Mutational analysis of a nanobody against a DUF2969 domain-containing protein

The target was a DUF2969 domain-containing protein from Secundilactobacillus.

Target sequence: MSKKNRPIEVNIEEHEDAGVTITDVLVGQTKIGEVRPVEDRFDAKLEGESTMRFKTLDEAVESLLMKYNLHHG

Starting nanobody, numbered sequentially along the chain: QVQLQESGGGLVQAGGSLRLSCAASGSISSKYQMGWYRQAPGKQRELVAVILNDLTDYADSVKGRFTISRDNAKNTVYLQMDSLRPEDTAVYYCNALDVYNTDIQYWGQGTQVTVSS

Predicted structure:
């Protein structure tokens, strides 16, 4: 098997919801969660989990990946 | 390049406590998820605890008994292990993982924890 079958690729995509830019986090072809800007913070939500709040977009995205890797790694 | 060195393992009675340390050499940035894994004889390596920035998470089997923490000034991650049980007996490994590219991982050599009844 090639190296690609072991690594899990992360893709960051954006979409609009009521004029707000939402960041979607995908591992492979699966959307695992999203980040929504709220005032001066970022709310990260993994499917089926409580919302977490972070100061920066990067931290929010990293937290989604951490939680995903814990349960699917 | 990151090198990880675990310490703090040993023999302890059930109900006792140990603190494991993982000293990192090289640059560890906020993008690296630090974690503890363990492997008991004849079993697969399993995740115990992870830390990234201020976020922590734990395997269900250790919640409420183990605490992961970090000291950024010392470039060191800790695992406080309380209320130890014989089933916690394993080699404990420190791990650093780039959360954006899981091909980039680093592992320590492991430290033995043995919990006697």
């Amino acid at each position: 098997m090639s190296k690609k079958n072991r690594p899990i690729e992360v893709n960051i995509e954006e979409h609009e919801d009521a004029g707000v830019t939402i960041t979607d986090v995908l591992v492979g072809q699966t959307k695992i969660g999203e980040v929504r800007p709220v005032e001066d913070r970022f709310d990260a939500k993994l499917e089926g989990e409580s919302t977490m709040r972070f100061k920066t977009l990067d931290e929010a995205v990293e937290s989604l990946l951490m939680k995903y890797n814990l349960h699917h790694g | 390049q990151v090198q990880l060195q675990e310490s703090g393992g040993g023999l302890v009675q059930a109900g006792g406590s140990l603190r494991l340390s993982c000293a990192a050499s090289g640059s560890i940035s906020s993008k690296y998820q630090m974690g503890w894994y363990r492997q008991a004889p004849g079993k697969q390596r399993e995740l115990v605890a992870v830390i990234l920035n201020d976020l922590t998470d734990y395997a269900d089997s250790v919640k409420g008994r183990f605490t992961i923490s970090r000291d950024n000034a010392k470039n060191t991650v800790y695992l406080q292990m309380d209320s130890l049980r014989p089933e916690d007996t394993a080699v404990y490994y420190c791990n650093a993982l780039d959360v954006y590219n899981t091909d980039i991982q680093y592992w320590g050599q492991g430290t033995q924890v043995t919990v006697s009844s």

Every structure and binding effect described here was predicted by computation, and none was measured.

(1) The first candidate changed binder serine 30 to tyrosine in CDR1, where the serine grazed target Glu62. Predicted binding was essentially unchanged, and the starting design remained the baseline. Tyr30 found no lasting contact, so its ring apparently added nothing.

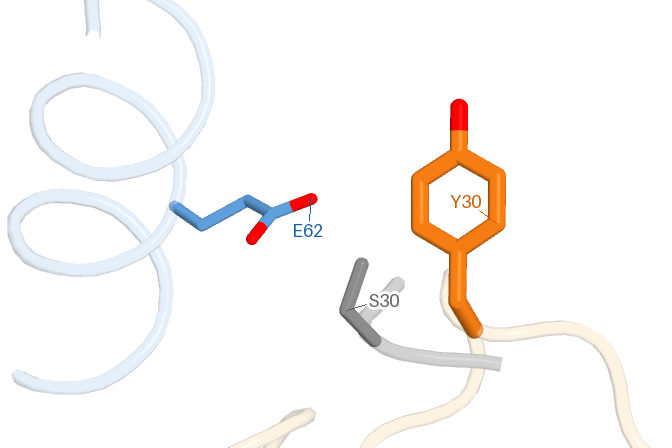
Serine 30 to tyrosine beside target Glu62, with the old side chain gray, the new one orange and the target blue. The close-ups each come from a single predicted structure, whose polar contacts are dashed; the description keeps to bonds found in a majority of the models.

(2) This candidate combined serine 30 to arginine, leucine 52 to serine, asparagine 53 to aspartate and aspartate 103 to arginine. In CDR2, Leu52 had rested against target Glu62 and Met66, and Asn53 had hydrogen-bonded to that glutamate; in CDR3, Asp103 had touched target Pro7. The combination scored below the baseline and was discarded. No reliable pose emerged, so contacts could not identify the responsible mutation.

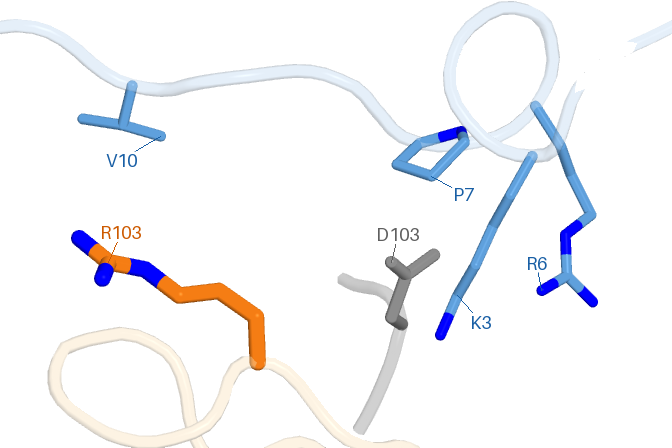
Aspartate 103 to arginine, overlaid on the baseline pose, with target Lys3, Arg6, Pro7 and Val10.

(3) Mutating leucine 52 to phenylalanine enlarged the side chain lying against target Glu62 and Met66. The calculation showed no clear preference, and leucine stayed. Phe52 met the same partners, suggesting that either hydrophobic residue could cover this patch.

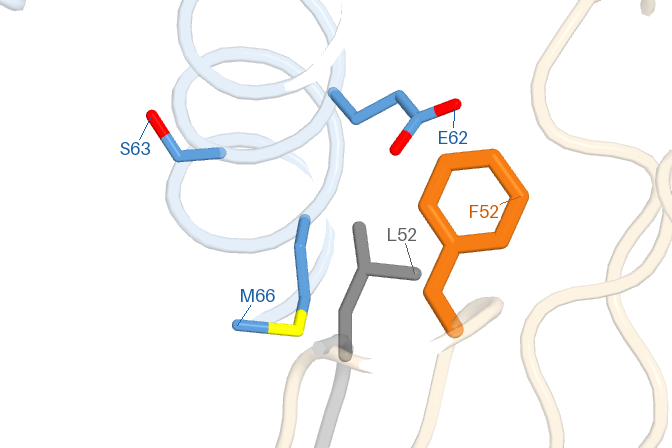
Leucine 52 to phenylalanine, with target Glu62, Ser63 and Met66.

(4) Serine 30 to arginine was next combined with leucine 52 to tryptophan, leucine 97 to valine and aspartate 103 to asparagine. Leu97, in CDR3, had brushed target Asn69, while the others had touched target Glu62, Met66 or Pro7. The candidate was predicted to bind worse and was dropped. Its placement was too uncertain to explain the loss.

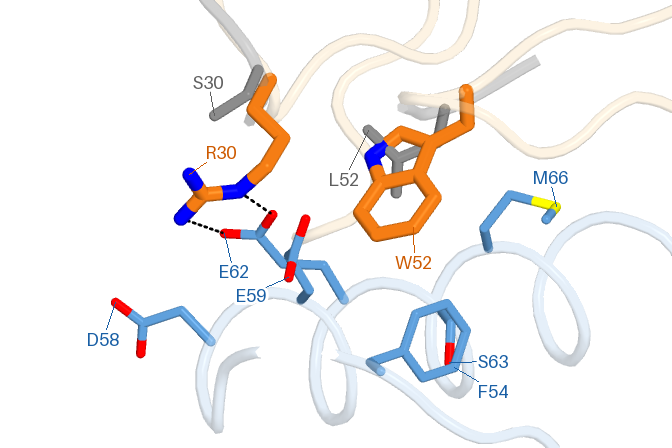
Leucine 52 to tryptophan and serine 30 to arginine, with target residues including Asp58, Glu62 and Met66.

(5) In CDR3, threonine 102 to glutamine replaced a residue that hydrogen-bonded to the backbone of target Ile8. Predicted binding was greatly improved, and this became the baseline. Gln102 lay against Ile8, and their backbones shared a hydrogen bond. Binder Gln33 exchanged its contact with target Met66 for a hydrogen bond to Asn69, while binder Leu47 and Leu55 reached target Asn69 and Glu59, respectively. The longer side chain, unbranched near the backbone, may have let the whole interface settle differently.

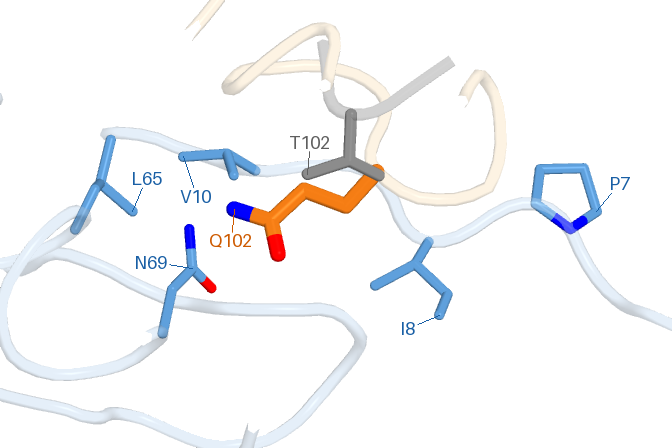
Threonine 102 to glutamine, with target Pro7, Ile8, Val10, Leu65 and Asn69.

(6) Leucine 55 to methionine altered a CDR2 residue touching target Glu59, Glu62, Ser63 and Met66. The candidate scored about level with the baseline and was not retained. Met55 traded target Glu59 for Phe54. Elsewhere, binder Tyr100 and Gln102 lost backbone hydrogen bonds to target Val10 and Ile8, perhaps offset by gains that included a Tyr100 hydrogen bond to target Glu62.

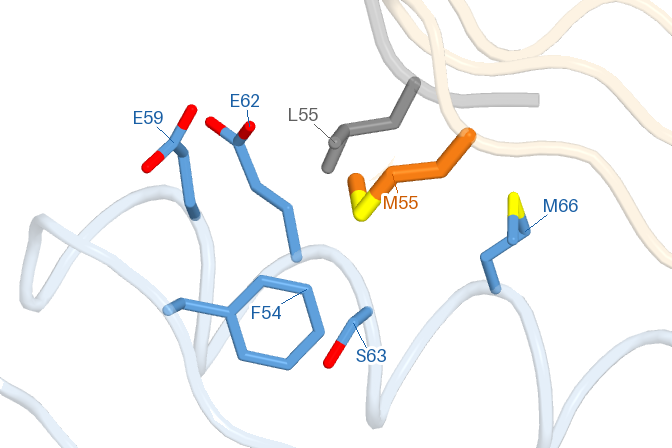
Leucine 55 to methionine, with target Phe54, Glu59, Glu62, Ser63 and Met66.

(7) Methionine 34 to leucine affected a CDR1 residue without a stable target contact. Predicted binding hardly moved, and methionine was kept. Leu34 likewise did not engage the target, which probably explained the indifference.

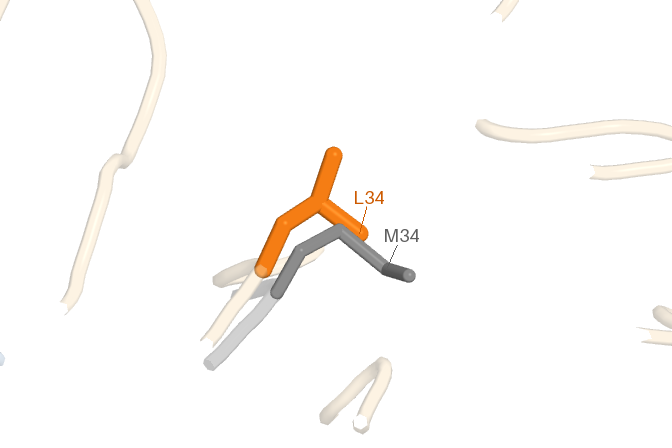
Methionine 34 to leucine, with no target residue near enough to draw.

(8) Aspartate 103 to phenylalanine replaced the CDR3 residue adjoining target Pro7. The calculation strongly disfavored it, and the baseline stood. Phe103 only skimmed target Ile8, and binder Tyr100 lost its backbone hydrogen bond to target Val10. The bulky ring may have displaced the loop.

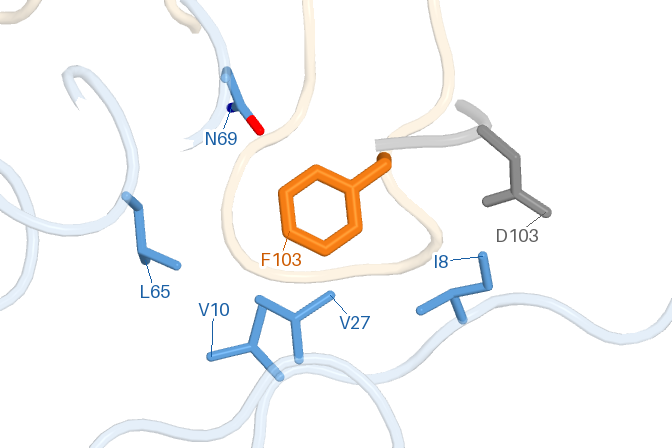
Aspartate 103 to phenylalanine, with the old binder overlaid on the new pose, near target Ile8, Val10, Val27, Leu65 and Asn69.

(9) In CDR2, threonine 56 to asparagine changed a residue in marginal contact with target Met66. Neither superior nor inferior by the score, the candidate was set aside. Asn56 was equally peripheral, consistent with a minor role for this position.

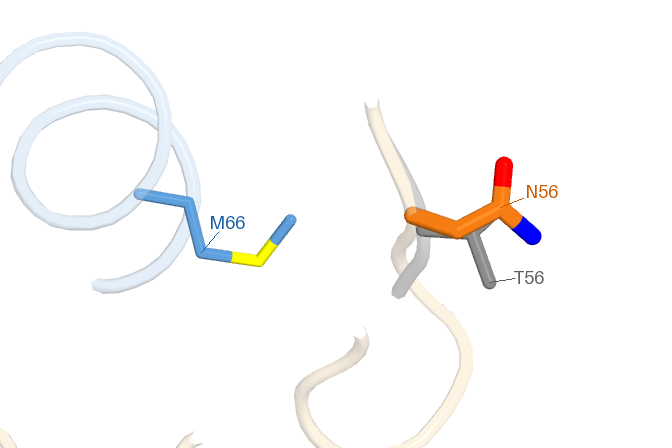
Threonine 56 to asparagine, with target Met66.

(10) Leucine 97 to arginine placed a long, charged side chain where leucine had just reached target Asn69. This candidate was predicted to bind better and became the baseline. Arg97 lay against Asn69 and hydrogen-bonded both to it and to the backbone of target Gly73. Its reach and hydrogen-bond donors probably suited these polar groups, which a leucine side chain could not satisfy.

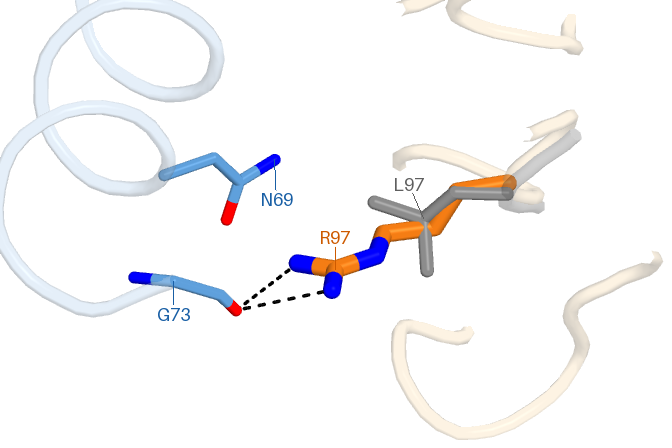
Leucine 97 to arginine, with target Asn69 and Gly73.

(11) Tyrosine 32 to threonine, leucine 55 to methionine, aspartate 98 to leucine and valine 99 to isoleucine came together. Tyr32 in CDR1 and Asp98 in CDR3 had lacked stable target contacts, Leu55 had covered target Phe54, Glu59, Glu62, Ser63 and Met66, and Val99 had touched target Leu65. The set scored above the baseline and replaced it. Ile99 spanned target Leu65 and Met66, Met55 kept target Phe54, Glu59 and Met66, and Thr32 and Leu98 remained unengaged. Binder Lys31 gained salt bridges to target Asp58 and Glu62, although binder Asn53 and Tyr100 lost hydrogen bonds. Charge pairing and wider hydrophobic coverage may have helped, but no single mutation could be credited.

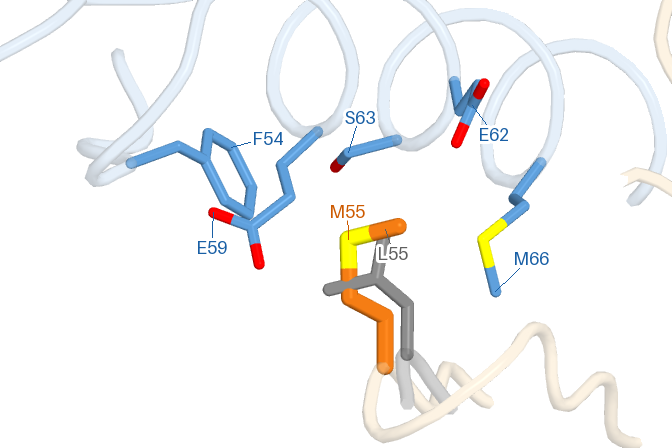
Leucine 55 to methionine, with target Phe54, Glu59, Glu62, Ser63 and Met66.

(12) Arginine 97 to proline replaced the residue hydrogen-bonded to the backbone of target Gly73. Predicted binding was sharply reduced, so arginine stayed. The complex could not be modelled reliably, but proline cannot donate that bond and may also have distorted CDR3.

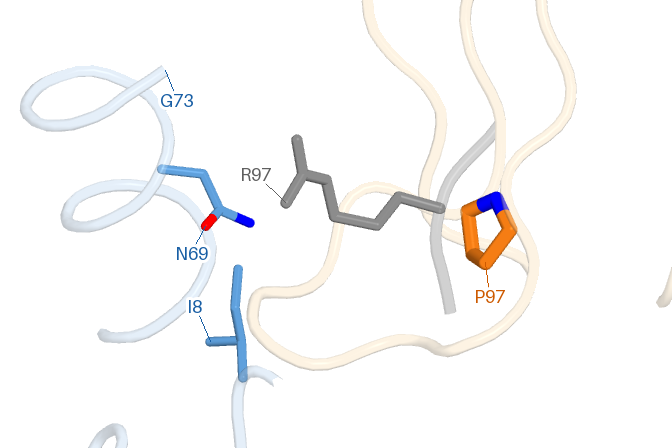
Arginine 97 to proline, overlaid on the baseline pose, with target Ile8, Asn69 and Gly73.

(13) Leucine 52 to tryptophan was tested alone, at the contact with target Glu62 and Met66. It scored far below the baseline and was rejected. No dependable pose was obtained; since phenylalanine had been tolerated earlier, the larger indole may have exceeded the available space.

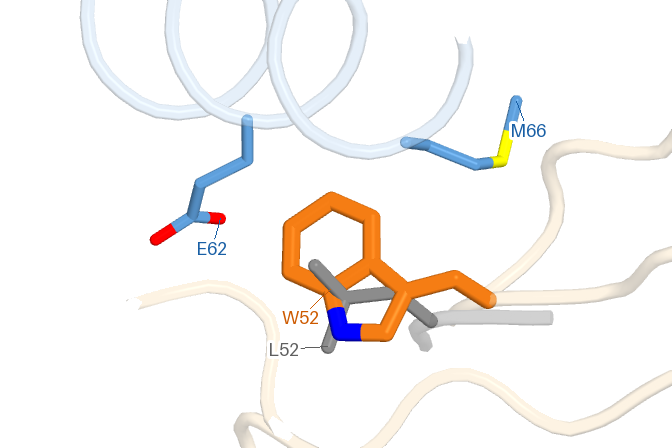
Leucine 52 to tryptophan, with target Glu62 and Met66.

(14) This candidate joined threonine 32 to isoleucine, methionine 55 to leucine, threonine 56 to isoleucine and leucine 98 to aspartate in one sequence. Met55 had contacted target Phe54, Glu59 and Met66, Thr56 had grazed the last of these, and the others had no steady partner. The set was strongly disfavored by the calculation and dropped. Leu55 exchanged target Glu59 for Glu62 and Ser63, while the other mutated positions stayed peripheral. Binder Gln33 lost its hydrogen bond to target Asn69, and framework Tyr37 lost contact with target Gly73. This suggested an indirect shift, attributable to no one mutation.

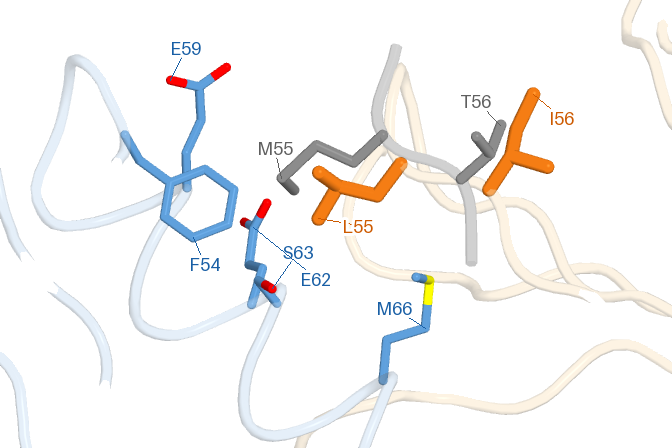
Methionine 55 to leucine and threonine 56 to isoleucine, with target Phe54, Glu59, Glu62, Ser63 and Met66.

(15) Aspartate 103 to serine shortened the residue against target Pro7. Predicted binding was about the same, and aspartate was retained. Ser103 merely brushed target Ile8, as phenylalanine had. The earlier penalty therefore probably reflected bulk more than loss of the charge or the Pro7 contact.

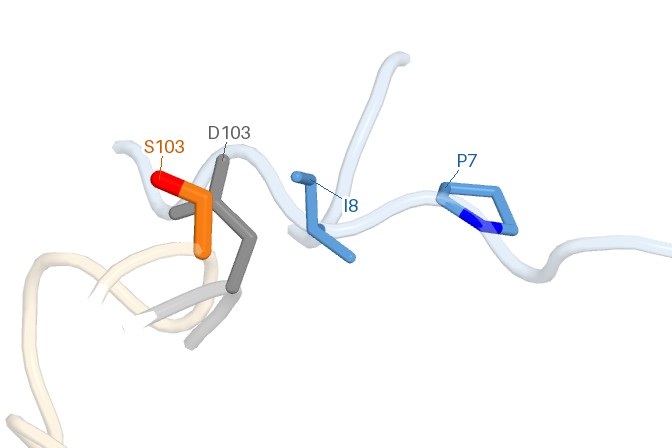
Aspartate 103 to serine, with target Pro7 and Ile8.

(16) Glutamine 102 to threonine reverted a residue that now lay against target Ile8 and hydrogen-bonded to target Asn69. The candidate was far inferior by the score, and glutamine stayed. Thr102 made only glancing contacts with target Ile8, Val10, Val27 and Asn69. Binder Lys31 lost its salt bridge to target Asp58, and binder Tyr37 parted from target Gly73. Together with candidate 5, this suggested that glutamine's reach helped position the wider interface.

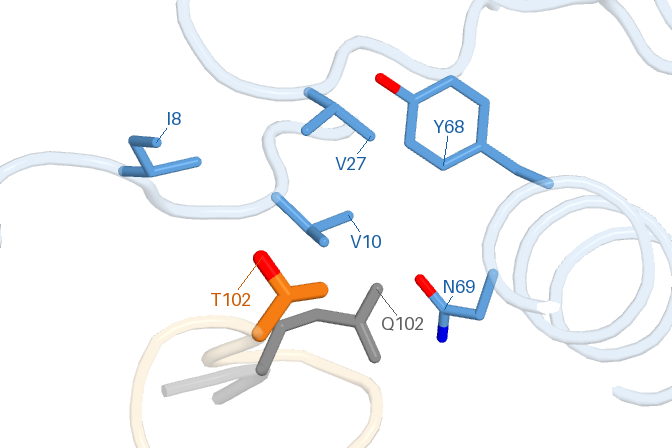
Glutamine 102 to threonine, with target Ile8, Val10, Val27, Tyr68 and Asn69.

The best design was candidate 11, which carried Thr32, Met55, Arg97, Leu98, Ile99 and Gln102. It was predicted to bind far better than the starting nanobody, with a confidently modelled interface.

Final sequence: QVQLQESGGGLVQAGGSLRLSCAASGSISSKTQMGWYRQAPGKQRELVAVILNDMTDYADSVKGRFTISRDNAKNTVYLQMDSLRPEDTAVYYCNARLIYNQDIQYWGQGTQVTVSS

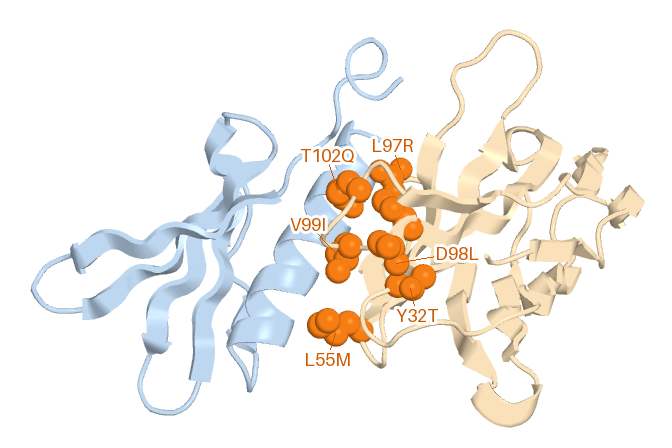
The final complex, with the target pale blue, the binder pale orange and side chains differing from the start as orange spheres.

Overall, the predictions favored hydrophobic coverage of the target helix bearing Leu65, Met66 and Leu70, supplied by binder Leu47, Val50, Leu52, Met55, Ile99 and Tyr100. Complementary charges flanked this patch: binder Lys31 paired with target Asp58 and Glu62, and binder Asp57 with target Lys67. Binder Gln33 and Tyr37 added hydrogen bonds to target Asn69 and Gly73.

Single mutations most clearly supported long, hydrogen-bonding side chains in CDR3: glutamine at 102, reaching target Ile8 and Asn69, and arginine at 97, reaching target Gly73. The calculation accepted leucine or phenylalanine at binder position 52, leucine or methionine at 55 when exchanged alone, and a small polar residue at 103. It strongly disfavored tryptophan at 52, proline at 97, phenylalanine at 103 and a return to threonine at 102.